Side-chain swaps in a minibinder against a mucin-binding protein

The target is the mucin-binding protein of Lactobacillus helveticus.

Target sequence: MKHGTVTYNPHDNPAKPGEPINPNDPNSPKVTDNDVDYSKSVKENIHYVGAGDQTPSDNVQNVTLTRSITVDRVTGNIISSTKWQPSQIDYK

Starting minibinder sequence: DDDDLLFALIADIEFEDDNGETRYLNVAHFVFQSDDDDDLFKLRVTYIVRDENGDEVEPFREFYEEEVTAEELDGMEFIVTIDNNGITFEV

Predicted complex (target, then binder):
């Protein structure tokens, strides 16, 4: 492998689309939306019906999933990503 | 190799059956990441009905979906119908 890499994630190395991947080479590829697709939010809901005034309230959970994405600094291609993991949003 | 559990939504509901007996419904939605595609997930939903002693009093039921995106999971609503005749479930 002749190319360096960069790893993006929301906690240690966030990035913005449009910035050069290699700041020492302004002609290098730019960060894309896919390079920073490292955070997703999921809301799930259980809704109950049929018991009139005794019907339970909804059960709702919000989960943030995060990962790291590793990019080739010369080509701009995504080399690998980690699996998604639940973030600590619900644990704060 | 095996699916990795990412998170679960678990709900416990108390209700009375047609005979006036107290029953407990446990609904669990388990979300797993696919081994084959990091952007796809699997959903398993389980339903367990127990009596006051903790014994299962209805057959175990489950529902399973593969190849679910995070966008499909986000805002997903599971409808559980509770009435005098028992529990029904639909997605």

All structures here are models, and the binding outcomes drawn from them are predictions rather than measurements.

The first trial makes the binder swaps V31→Y and Q33→K, and is strongly disfavored by the calculation relative to the starting design, which serves as the reference until a variant improves on it. Both positions lie on the binder's third strand, where V31 has no steady partner and Q33 rests against target K83. The variant cannot be placed reliably on the target. Repulsion between the new lysine and target K83 is plausible, but cannot be separated from the tyrosine's added bulk.

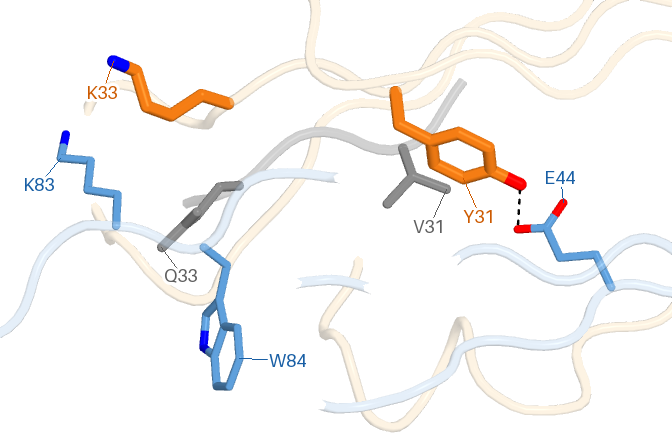
Binder swaps V31→Y and Q33→K, with old side chains in gray, new ones in orange, and target E44, K83 and W84 in blue. Each close-up shows one of several predicted models, with close polar atoms joined by dashes; the description keeps to bonds found in a majority of the models.

The second trial, D38→E with I82→E, is predicted to destabilize the complex. Binder I82, on the sixth strand, packs against target Y48 and P56 and forms backbone hydrogen bonds with target V49 and A51. Glutamate keeps none of these. In a binder loop, the longer E38 gains a salt bridge to target R67 and hydrogen bonds to target S81 and W84, but these apparently fail to offset placing a charge at a nonpolar site.

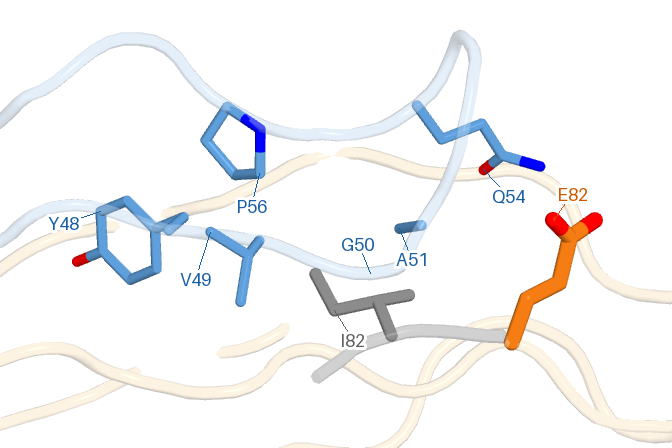
Binder swap I82→E beside target Y48, V49, A51 and P56.

In the third trial, the calculation strongly disfavors S34→W with E77→Y. Binder E77, on the sixth strand, hydrogen-bonds to target N45 and lies against it, while S34, on the third, makes no lasting contact. No dependable arrangement emerges for the variant, so either the loss of the glutamate or crowding by the large rings could be responsible.

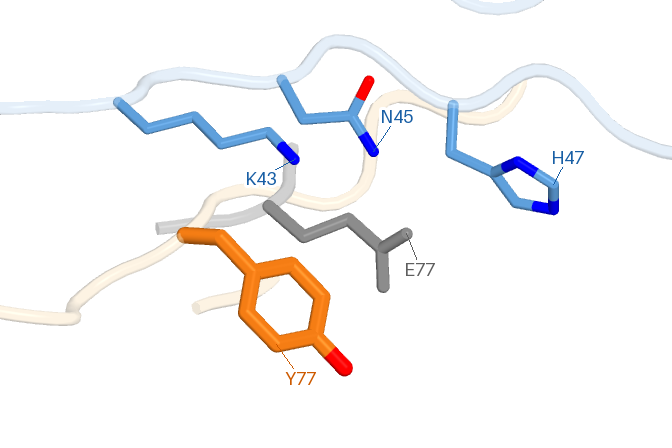
Binder swap E77→Y, overlaid on the reference pose, with target K43, N45 and H47.

The fourth trial pairs L9→Y with G75→W and is predicted to destabilize the complex greatly. Binder L9, on the first strand, sits against target E44 and Q61, and the loop residue G75 only brushes target K43. The variant's placement is uncertain. Tyrosine may be too large for the leucine's site, and tryptophan may resist a loop shape that glycine adopts easily.

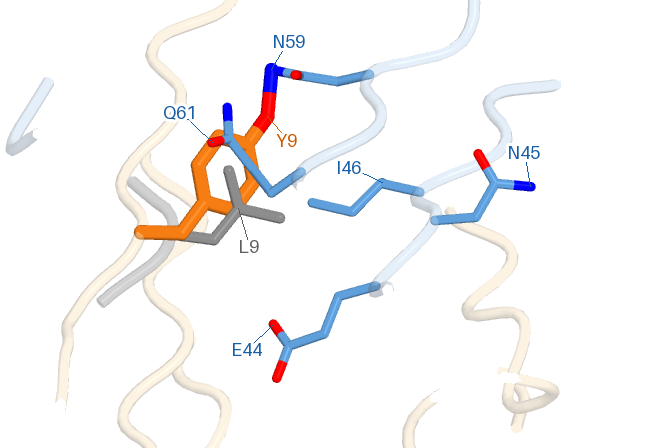
Binder swap L9→Y among target E44, N45, I46, N59 and Q61.

S34→D and D74→E, the fifth trial, are disfavored by the calculation. Binder S34 has no regular partner, and D74, in a loop, just grazes target S41 and V42. With no trustworthy model of the new complex, these sparse contacts leave the result unexplained.

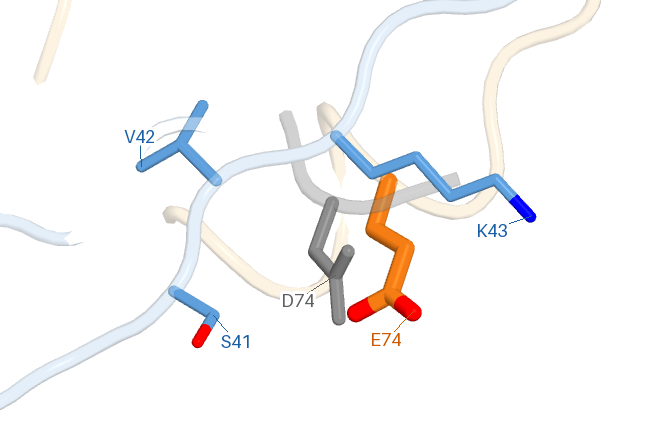
Binder swap D74→E near target S41, V42 and K43.

A less stable complex is predicted for the sixth trial, D4→A with A11→M. These first-strand residues touch the target only lightly in the reference, D4 at target K83 and A11 at target I46, Y48 and N59. The variant has no well-defined position. Removing an acid near a lysine could cost some attraction, and methionine may need more room than alanine leaves.

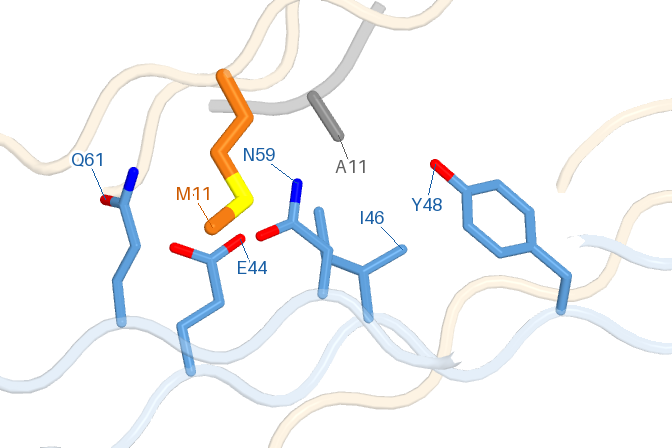
Binder swap A11→M with target I46, Y48 and N59.

The seventh trial, F7→L with L9→T, is disfavored as well. Binder F7 covers a nonpolar patch formed by target V42, V63 and L65, and binder L9 lies against target E44 and Q61. The new contacts cannot be assigned with confidence, but both swaps shrink the side chain, suggesting that this face of the first strand needs its hydrophobic bulk.

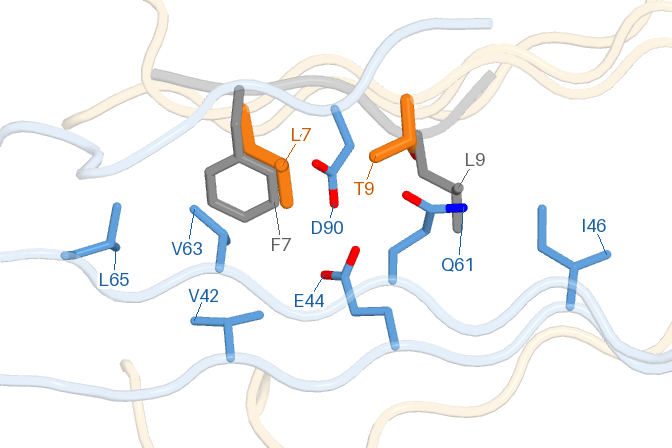
Binder swaps F7→L and L9→T facing target V42, E44, Q61, V63 and L65.

In the eighth trial, H29→L and D38→P leave the predicted stability essentially unchanged, so the starting design remains the reference. Binder H29, on the third strand, packs against target I46, whereas leucine only skims target V42 and E44. Binder position 38 is marginal to the interface with either residue. Both swaps may matter little here, or their effects may cancel.

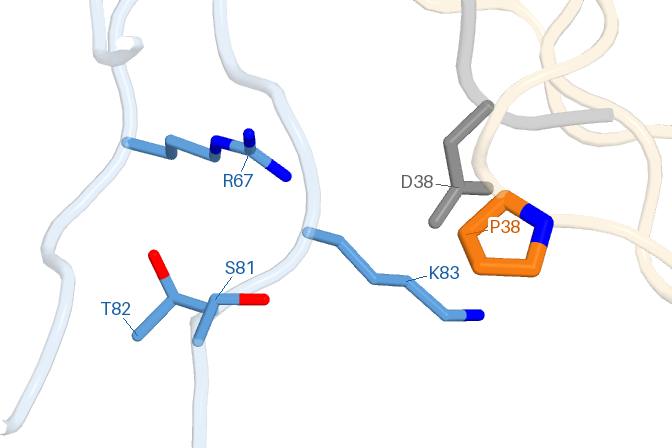
Binder swap D38→P near target R67, S81, T82 and K83.

The ninth trial, I13→P with M76→E, is favored by the calculation and becomes the reference. Proline at binder loop position 13 rests on target Y48, as isoleucine did. On the sixth strand, M76 lightly touches target K43 and E44, and E76 only K43. The contacts change too little to explain the gain. Proline may stiffen the loop, and glutamate may complement the nearby lysine, but neither effect is isolated.

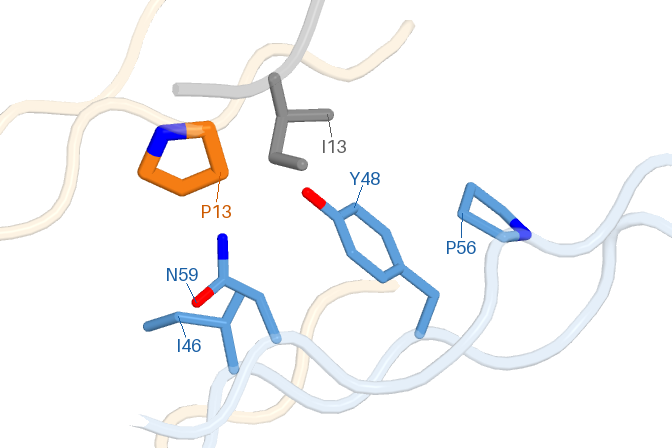
Binder swap I13→P beside target I46, Y48, P56 and N59.

The tenth trial combines P13→I with D38→P and is predicted to destabilize the complex. The restored isoleucine reaches target I46 as well as Y48, so touching more residues is no guarantee of improvement. Binder D38 leans on target K83 in this reference, and proline gives that up for a faint contact with target W84. The cost may come from that loss, from a looser loop at position 13, or from both.

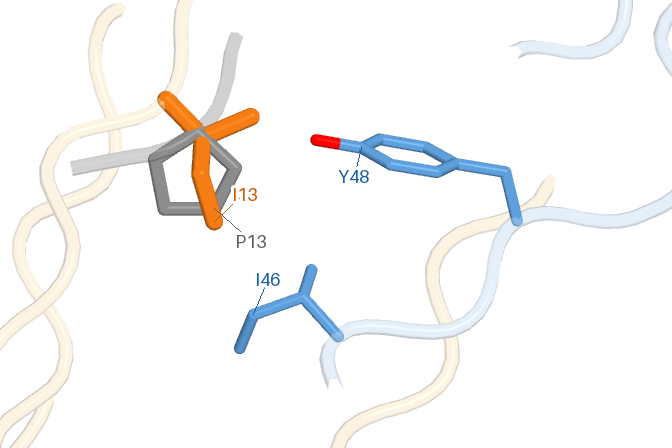
Binder swap P13→I with target I46 and Y48.

The calculation favors the eleventh trial, H29→L with D83→A, and both swaps are carried forward. Binder position 29 trades a hydrogen bond to target E44 for packing against the same residue. In a binder loop, D83 has no steady contact, while alanine just reaches target V49. Binder L9 also gains a backbone hydrogen bond to target E44 and contact with target V60. Since H29→L was part of a neutral pair earlier, removing the aspartate's charge near a valine may be what helps, although the background differs too.

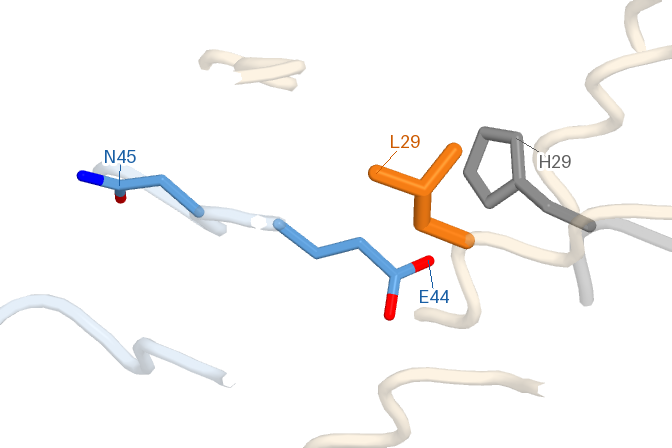
Binder swap H29→L next to target E44 and N45.

For the twelfth trial, A11→Y with L73→M, the prediction is a large destabilization. Binder A11 now sits against target N59, and tyrosine extends to target I46 and Y48 as well. Either residue at binder loop position 73 meets target V42. Along the first strand some contacts appear, but F7 loses target V42 and E44, and A8 loses its backbone hydrogen bond to target Q61. The bulky ring may be pushing that strand out of place.

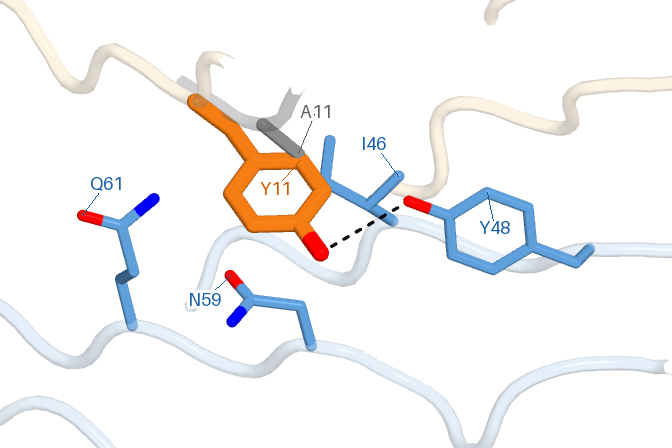
Binder swap A11→Y among target I46, Y48, N59 and Q61.

F41→L and A83→M, the thirteenth trial, are neither favored nor disfavored, and are not kept. Binder F41, on the fourth strand, packs against target L65 and W84, while the smaller leucine scarcely reaches L65. Methionine at binder position 83 makes fuller contact with target V49 than alanine does. Packing gained at one site may balance packing lost at the other.

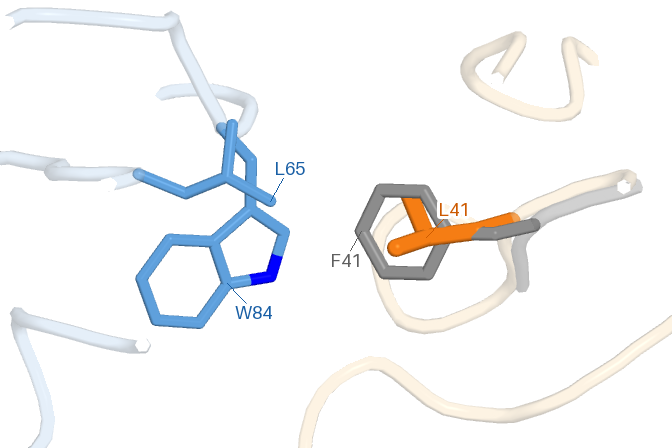
Binder swap F41→L beside target L65 and W84.

The fourteenth trial, D3→F with F15→I, is predicted to stabilize the complex and supplies the new reference. On the binder's second strand, F15 has no lasting contact, but isoleucine settles against target P56, which binder P13 now also meets. Position 3 on the first strand has no steady partner before or after, although nearby L6 gains target L65 and P86. The added nonpolar packing plausibly outweighs the losses, which include a salt bridge from binder D4 to target K83, but neither swap can be credited alone.

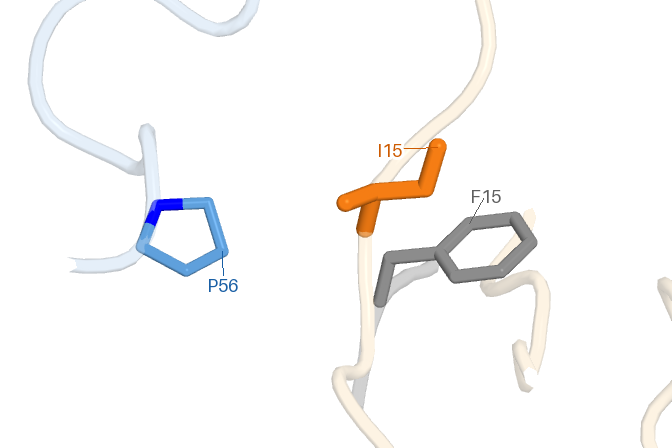
Binder swap F15→I with target P56.

In the fifteenth trial, L73→M with V80→T is disfavored by the calculation. Binder position 73 still touches target V42, and position 80, on the sixth strand, retains its backbone hydrogen bonds to target N45 and H47. The first strand's contacts rearrange, however, with F7 losing target V42 and E44. The same loss accompanied L73→M in the twelfth trial, so methionine may contribute in both. Threonine's hydroxyl may also be poorly suited to the neighborhood of target I46.

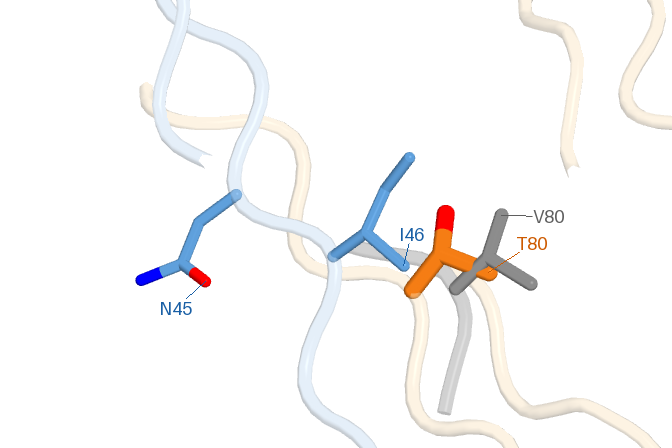
Binder swap V80→T near target N45 and I46.

The sixteenth trial, Q33→L with I82→N, is predicted to destabilize the complex. Binder position 33 stays against target K83, and position 82 keeps its contact with target Y48 and its backbone bonds to target H47 and V49, so the direct contacts offer no clear explanation. Elsewhere, first-strand contacts are both gained and lost. Asparagine, like glutamate earlier, may be too polar a partner for the tyrosine ring, though neither is tested alone.

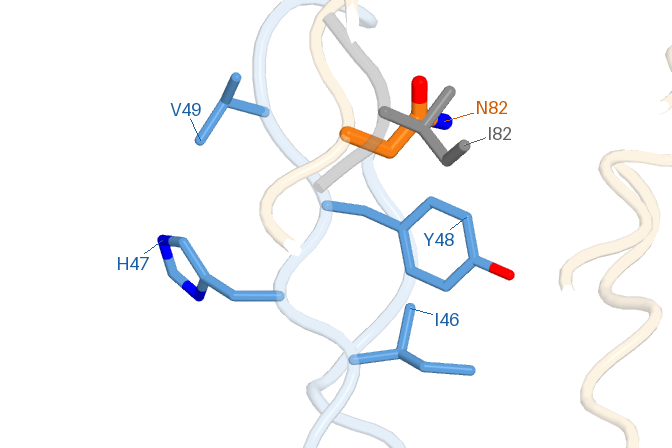
Binder swap I82→N beside target I46, H47, Y48 and V49.

The best design overall is that of the fourteenth trial, carrying D3→F, I13→P, F15→I, H29→L, M76→E and D83→A. The calculation strongly favors it over the start and models its interface with confidence.

Final sequence: DDFDLLFALIADPEIEDDNGETRYLNVALFVFQSDDDDDLFKLRVTYIVRDENGDEVEPFREFYEEEVTAEELDGEEFIVTIANNGITFEV

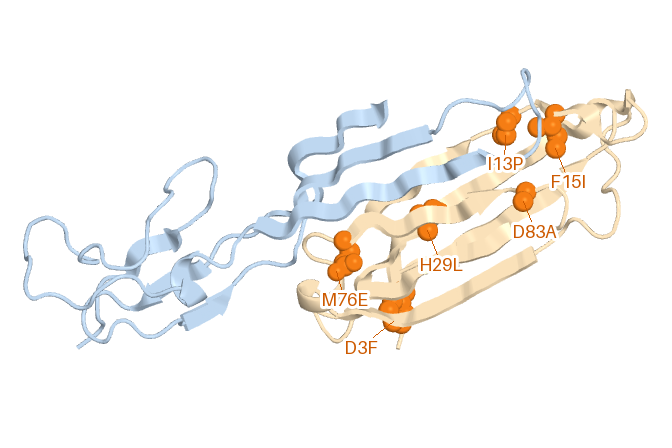
The whole final complex, with the target in pale blue, the binder in pale orange, and side chains that differ from the start as orange spheres.

Against this target, the predictions favor a binder that pairs backbone to backbone with a target strand and flanks the pairing with nonpolar side chains. Binder G75, E76, F78, V80 and I82 make the pairing, along the target from S41 to V49. Binder F7 provides an aromatic ring for target V42, V63 and L65, and binder L9 a medium-sized aliphatic group between target E44, I46 and Q61. Target Y48 and P56 appear best served by compact hydrophobic residues, here binder P13, I15 and I82. Acidic side chains meet the target's basic ones: binder D38, D39, D74 and E77 form salt bridges with target K83, R67, K40 and K43, respectively.

Because every swap comes with a partner, the cautions are inferences. The predictions favor keeping binder position 11 small, 75 a glycine, 9 and 73 leucines, and 80 and 82 nonpolar. They weigh against shrinking F7 and L9 together, and most heavily against the pairs that put tyrosine or tryptophan at binder positions 9, 11, 31, 34, 75 or 77.